Side-chain replacements in a minibinder against HinT

The binder covered a surface of the HIT-like protein HinT made of a helix near the N-terminus, parts of the strands and several loops, where hydrophobic side chains lay among charged and polar ones. The binder itself was a helical protein of 82 residues. However plausible, all structures and binding effects here were computed, not measured.

Target sequence: MAGEPRSDCLFCKIVSGEVPATVVRESETTLAFRDINPQAPVHVLVIPKAHHADAAALAAAAPEAAADVLREAGAVAEQEKTDGTGYRIVFNTGAGAGQTVFHAHAHVLGGRGLEWPPG

Starting binder sequence: SPFLDKIFRIMEEMAGGRLSPFYPRLKAQIRRMRRRLPKLKKRTFGYIALMFFDESRHASEAEFERLLRKYERVFLAFAAQQ

This is the structural model for those sequences.
């Protein structure tokens, strides 16, 4: 069922505390934690606590939680002091875009120059 | 090791009876990395091990070989920071 925790999902286990992570921020609906393999000086993942496979599924099923993810991504950038220098919020959808955990997550990337094109 | 046994149980629960043919090699590598890096904190080690498992569970042999090298570098990098 959409939104319910799944035993096969690593990020659901991080939300429950069964798998530890370095938590940066938490809200009622979201959790933000550091990416274990950072690609920038600031690399934080912001996820809904509820399980949805990707950003589009999240936005369709729970639009307020999708907005919470974006709001908290901005709050992460402010807390990490990259809001003024610039940051990127990235959602990857599908294996072809590099998604490996099928629980919606925003990458917050900052602390260095971010190039164009984005991919 | 009770710590590694817990990590492997989590992996097996996540798989739900559908373990990759590379799972024995993954476990062997995880055990090897734990022996090499006894001072790496258990929280960090466990998270890296679970990310490796999750990324690899649908991998081809070529992808699994790449992931072995990737995660060895990740383990070593975190150990150097401690």
């Amino acid at each position: 069922m959409a939104g319910e925790p799944r035993s096969d999902c690593l990020f659901c286990k991080i939300v429950s505390g069964e798998v530890p992570a370095t938590v940066v921020r938490e809200s009622e609906t979201t959790l933000a934690f550091r990416d274990i393999n950072p690609q920038a000086p600031v690399h934080v993942l912001v996820i809904p606590k509820a399980h949805h496979a990707d950003a589009a599924a999240l936005a369709a099923a729970a639009p307020e939680a999708a907005a919470d993810v974006l709001r908290e991504a901005g709050a992460v950038a402010e807390q990490e002091k990259t809001d003024g220098t610039g940051y990127r919020i990235v959602f990857n959808t599908g294996a072809g875009a590099g998604q490996t955990v099928f629980h919606a997550h925003a990458h917050v990337l900052g602390g260095r120059g971010l190039e164009w094109p984005p991919g | 090791s009770p710590f590694l046994d817990k990590i492997f149980r989590i992996m097996e629960e996540m798989a739900g009876g559908r373990l990759s043919p590379f799972y024995p090699r993954l476990k062997a590598q995880i055990r090897r990395m734990r022996r090499r890096l006894p001072k790496l904190k258990k929280r960090t080690f466990g998270y890296i091990a679970l990310m490796f498992f999750d990324e690899s569970r649908h991998a081809s042999e070529a992808e699994f070989e790449r992931l072995l090298r990737k995660y060895e570098r990740v383990f070593l990098a975190f150990a150097a920071q401690q």

In the starting model, the binder's first helix set I10, E13 and M14 against target K13 and its neighbours. The third helix ran across target L10, I14, V19, P20 and I36, reaching D8 and T100 as well, and the fourth helix also met target I36. Each step altered the running best, initially this design, and was compared with it.

1. E13H with M14V: a worse binder, by prediction. In the binder's first helix, E13 had formed a salt bridge with target K13, despite the like charge of target E18 nearby, and M14 had rested against target D8, L10 and K13. The variant could not be placed reliably on the target. Losing the negative charge and shortening the methionine could each have weakened this patch, but their effects were not separated.

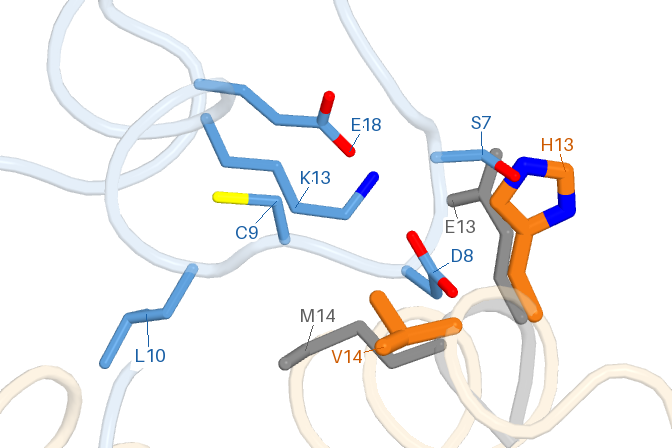
Binder M14V and E13H on the earlier pose near target D8, L10, K13 and E18, with old side chains gray, new ones orange and target residues blue. The close-ups each come from a single predicted structure, whose polar contacts are dashed; the description keeps to bonds found in a majority of the models.

2. Provided M14N and R43L were present, the binder's predicted hold on the target loosened. R43, in the binder's third helix, had leaned on target P20. Leucine can also lie against a proline ring, but without a trustworthy model of the complex it was unclear whether it did so, or whether asparagine kept any of the methionine's contacts.

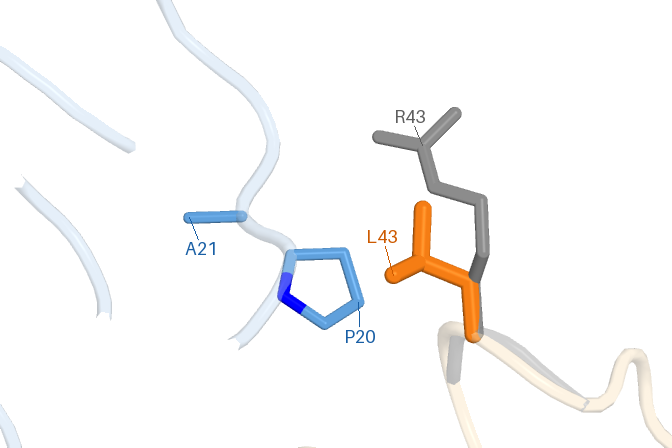
Binder R43L, overlaid on the earlier pose, beside target P20 and A21.

3. For the M14N variant, the computed strength of binding shrank. This replacement was therefore harmful even without R43L. No dependable pose emerged, but asparagine, being short and polar, probably could not reproduce the methionine's fit against target L10 and the hydrocarbon stem of target K13.

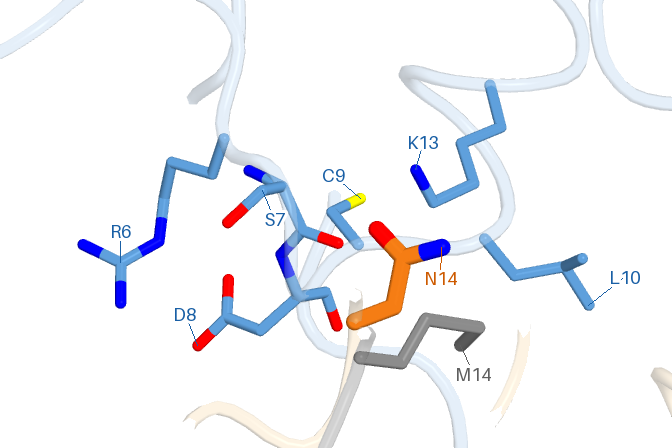
Binder M14N, overlaid on the earlier pose, among target D8, C9, L10 and K13.

4. What D54H did, basically, was reduce predicted binding. D54, in the binder's third helix, had lain against target L10. Histidine removed a negative charge and brought in a larger ring, either of which might have disturbed the fit. The variant's position on the target was uncertain, so the contacts did not settle the cause.

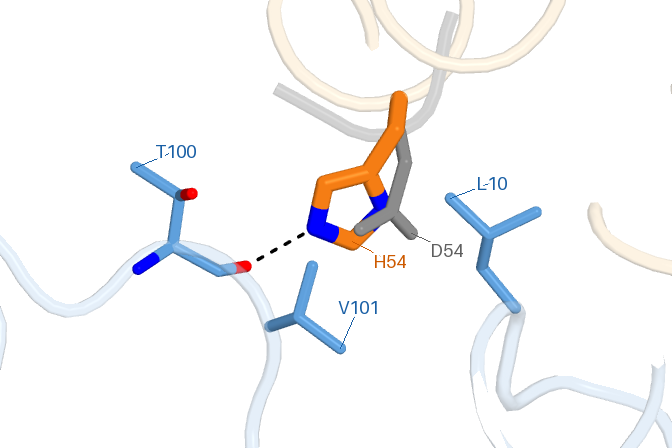
Binder D54H with target L10, T100 and V101.

5. M14I with V74E: essentially no change in predicted binding. V74, in the binder's fourth helix, had only grazed target N37. Isoleucine may have preserved enough of the methionine's hydrophobic bulk beside target L10, although the complex was too uncertain to confirm this, and the replacements might have offset each other. The starting design remained the running best.

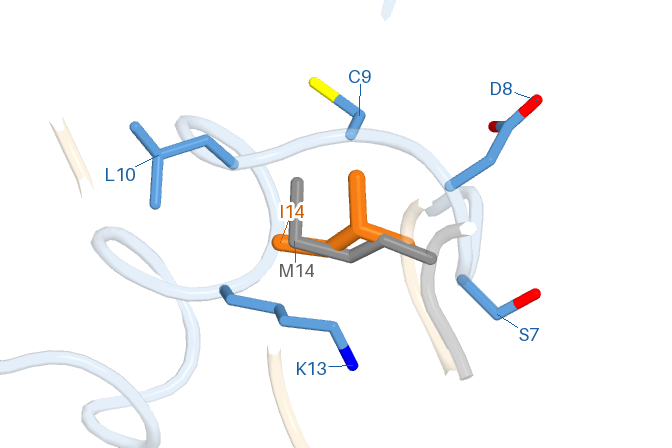
Binder M14I with target D8, C9, L10 and K13.

6. With I10F and M14Y present, the binder's modelled hold loosened. Both original side chains had reached from the first helix to target K13. Rigid aromatic rings a helical turn apart may have been too bulky for a space that aliphatic chains had filled, though no reliable structure was available to show crowding.

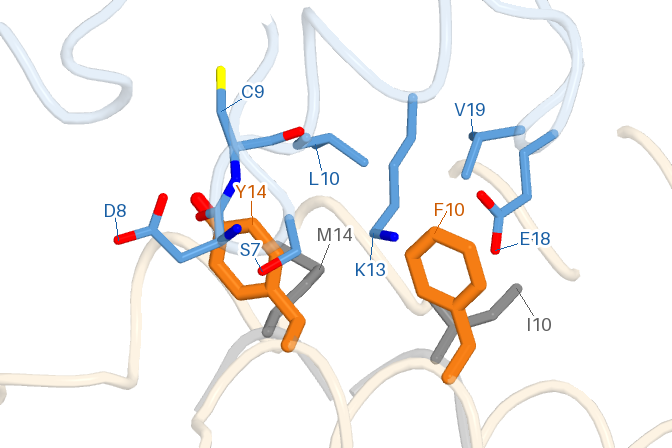
Binder M14Y and I10F, superimposed on the earlier pose, near target L10, K13, E18 and V19.

7. For the variant with M14R and K70L, the expected strength of binding fell. K70, in the binder's fourth helix, had made only glancing contact with target N37. Arginine at binder position 14 would have brought a positive charge close to target K13, a plausible liability, but the pose was unresolved and a cost from K70L could not be excluded.

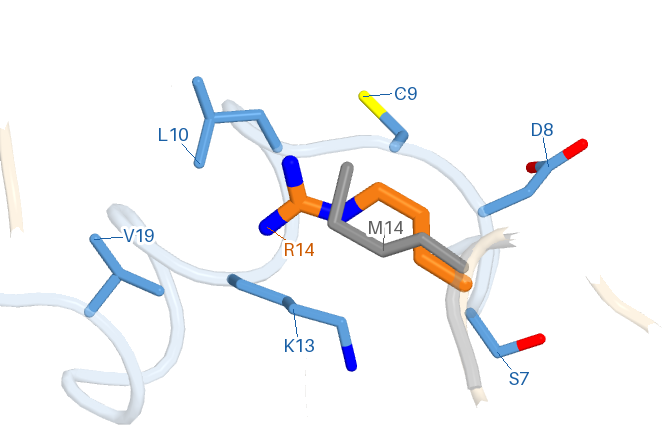
Binder M14R, superimposed on the earlier pose, near target D8, L10, K13 and V19.

8. What F78Q did was boost predicted binding greatly. F78, in the binder's fourth helix, had rested on target I36. Glutamine kept that contact and added a hydrogen bond to the backbone of the same residue, which a phenyl ring cannot supply. Elsewhere, binder I10 gained contact with target V19, binder L50 with target L10, and binder M51 with target V101, suggesting that the whole binder had settled more closely. This variant became the running best.

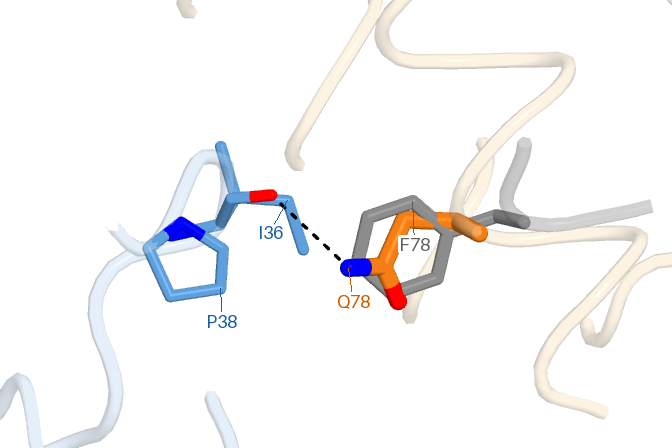
Binder F78Q beside target I36 and P38.

9. I10M with R57H: a far worse binder, as computed. Methionine met the same target residues as isoleucine had, namely K13, E18 and V19. In the third helix, however, binder R57 had hydrogen-bonded to the backbone of target D8, whereas the shorter histidine made no lasting contact. Binder M51 also lost touch with target V101. The missing hydrogen bond was a likely cause, although R57H was not tested alone.

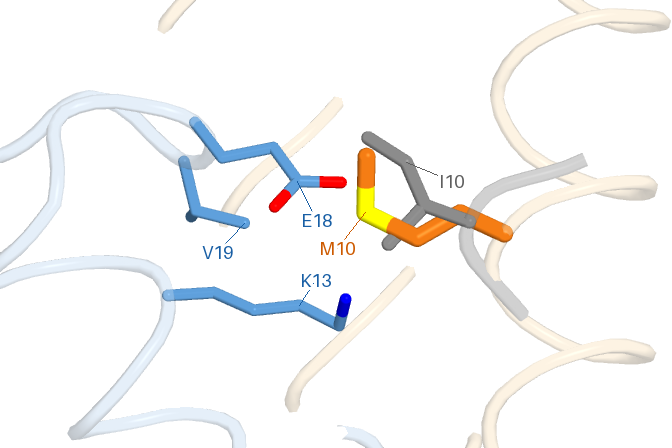
Binder I10M beside target K13, E18 and V19.

10. Once M14D and E55H were present, the binder's predicted hold loosened sharply. E55, in the binder's third helix, had lain against target T100. Aspartate at binder position 14 would have withdrawn hydrophobic surface from target L10 and put a negative charge near target D8. That reading rested on the old contacts, since the variant had no well-defined pose, and E55H may have contributed.

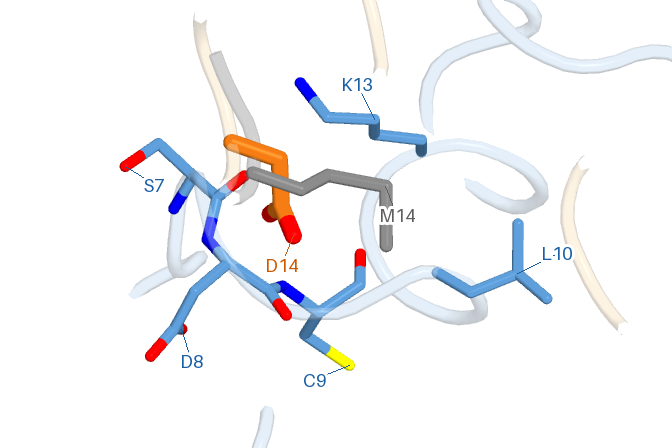
Binder M14D, placed on the earlier pose, among target S7, D8, L10 and K13.

11. For the variant with M14K and M51Y, the modelled strength of binding shrank greatly. M51, in the binder's third helix, had fitted against target L10 and V101, hydrophobic partners well suited to a flexible, nonpolar chain. Tyrosine may have been too broad there, and the new lysine may have been repelled by target K13. The complex could not be modelled well enough to tell.

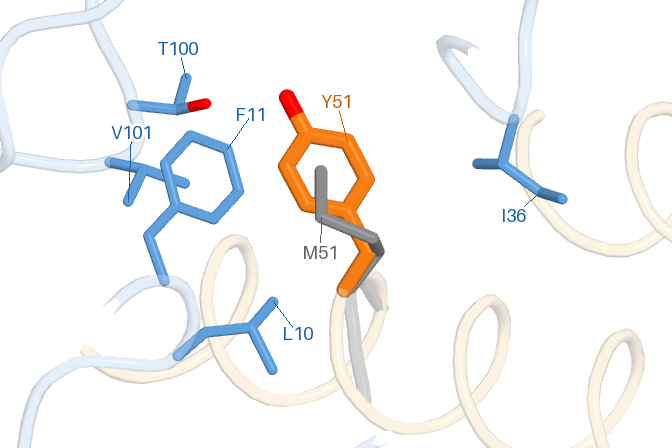
Binder M51Y, placed on the earlier pose, near target L10, F11, I36, T100 and V101.

12. What I10V and R57W did, basically, was reduce predicted binding by a wide margin. The smaller valine still touched target K13 but no longer reached E18 or V19. Tryptophan lay against target D8 without making the arginine's backbone hydrogen bond. As in step 9, a large decline accompanied the loss of that bond, though again binder position 10 had changed too.

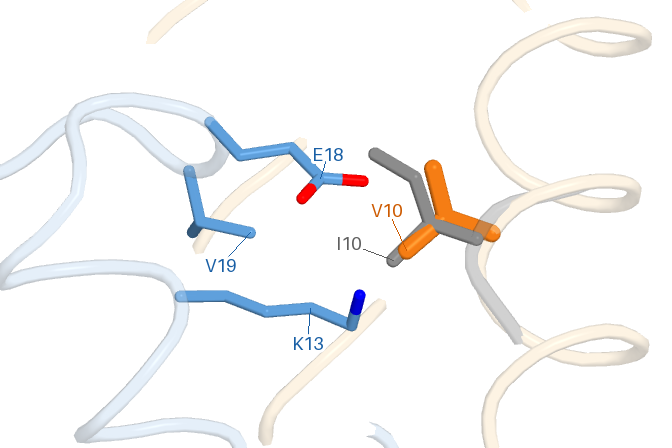
Binder I10V beside target K13, E18 and V19.

13. R43K with Q81R: a better binder, by prediction. Lysine kept both the positive charge and the contact with target P20. Near the end of the binder's fourth helix, Q81 had made no consistent contact, and the longer arginine just brushed target P38. These small differences did not clearly explain the gain. Both replacements joined F78Q in the running best.

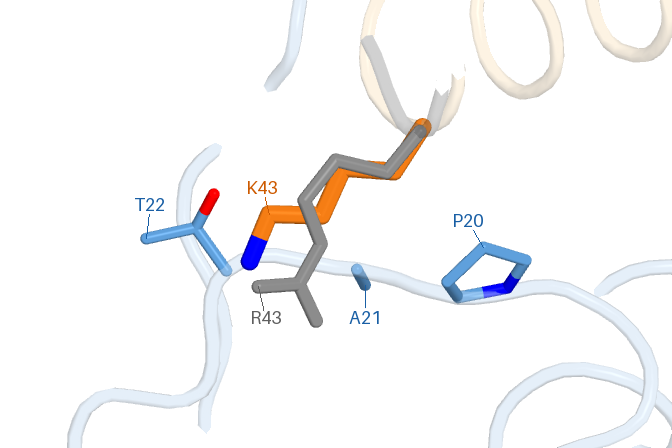
Binder R43K beside target P20, A21 and T22.

14. Provided T44N and Q78A were present, the binder's computed hold tightened. In the third helix, binder T44 had scarcely reached target I36, whereas asparagine sat against it. Alanine gave up the glutamine's contacts, but binder R81 now hydrogen-bonded to the backbone of target I36 and lay against target P38, while binder K43 gained a hydrogen bond to target T22. The smaller residue at position 78 may have let the arginine take over the backbone site, though neither replacement could be credited alone. Both were carried into the running best.

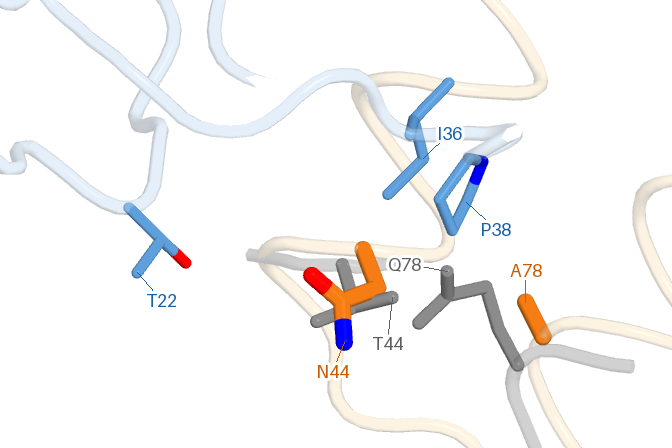
Binder T44N and Q78A with target T22, I36 and P38.

15. For the variant with I10H and L50G, the predicted strength of binding dropped steeply. Binder I10 had covered target K13 and V19, and L50, in the binder's third helix, had covered target L10 and V19. Histidine only skimmed target K13 and E18, and glycine hardly reached target L10, so neither position still met V19. Lost hydrophobic contact probably mattered, and glycine may also have destabilized the helix.

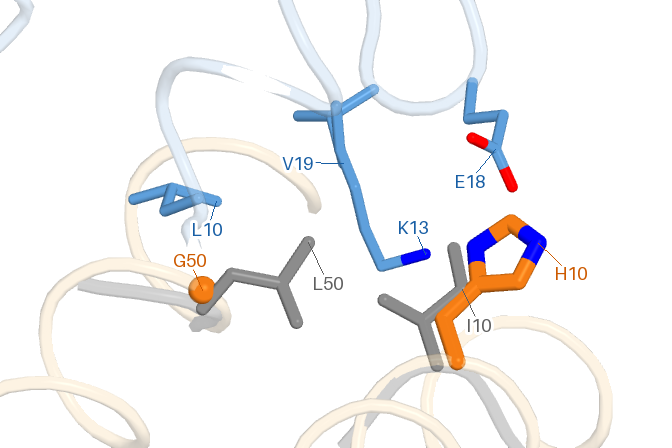
Binder I10H and L50G with target L10, K13, E18 and V19.

16. What K43A and Y47L did was leave predicted binding about as it was. Alanine stayed against target P20 but lost the contact with A21 and the hydrogen bond to T22. Y47, in the binder's third helix, had spanned target I14, A21, F33 and I36, whereas leucine met target L10 and I36. Binder M51 shifted from target L10 and V101 to I36. This rearrangement may have compensated for the losses, but neither replacement was kept.

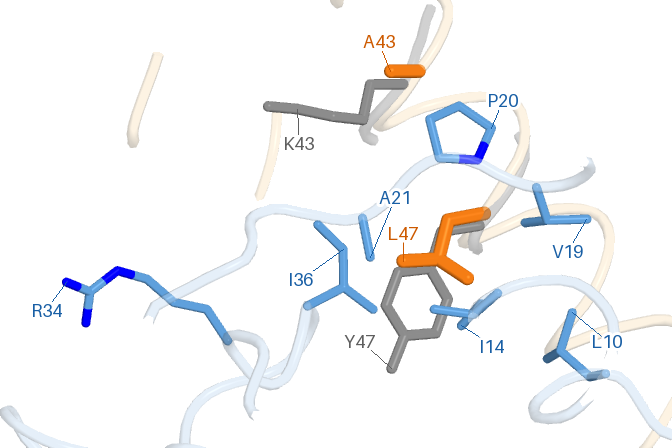
Binder Y47L and K43A with target L10, I14, P20, A21 and I36.

17. M14R with V74H: a far worse binder, as modelled. In the running best, binder V74 sat against target N37, and binder M14 still lay on target D8, L10 and K13. The variant gave no credible pose. Arginine may again have clashed with the charge of target K13, as proposed in step 7, and histidine may have crowded target N37.

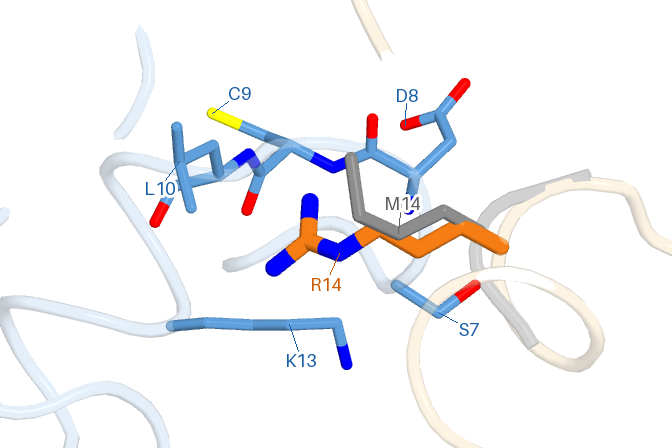
Binder M14R, overlaid on the earlier pose, among target D8, C9, L10 and K13.

The best design overall came from step 14. It differed from the start by R43K, T44N, F78A and Q81R, and it was predicted to bind far better, with a confidently modelled interface.

Final binder sequence: SPFLDKIFRIMEEMAGGRLSPFYPRLKAQIRRMRRRLPKLKKKNFGYIALMFFDESRHASEAEFERLLRKYERVFLAAAARQ

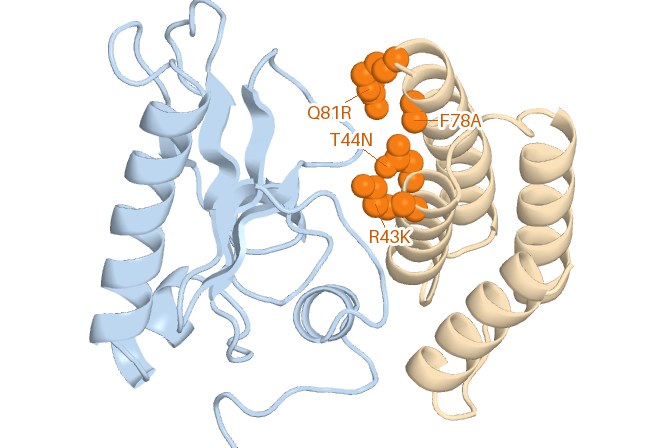
The whole final complex, with the target pale blue, the binder pale orange and the side chains that differ from the start shown as orange spheres.

Taken together, the predictions favored a hydrophobic centre, with binder I10, M14, L50 and M51 covering target L10, K13, V19 and V101, and binder Y47 and I48 meeting target I36. Position 14 appeared to need a sizeable, nonaromatic, nonpolar chain, since only a variant with isoleucine kept pace with methionine. Positions 43 and 47 were more tolerant, accepting alanine and leucine together.

Around that centre, the predictions favored long polar side chains able to reach the backbone of the target's loops. Binder R57 served target D8, while target I36 was served by binder Q78 or, in the best design, by R81 in the company of A78 and N44. That design also paired binder E13 with target K13 and binder K43 with target T22.

The clearest things to avoid, by prediction, were the binder replacements M14N and D54H, each tested alone. Paired replacements argued less directly against charged or aromatic residues at position 14, tyrosine at 51, stripping hydrophobic bulk from 10 and 50, and giving up the arginine at 57.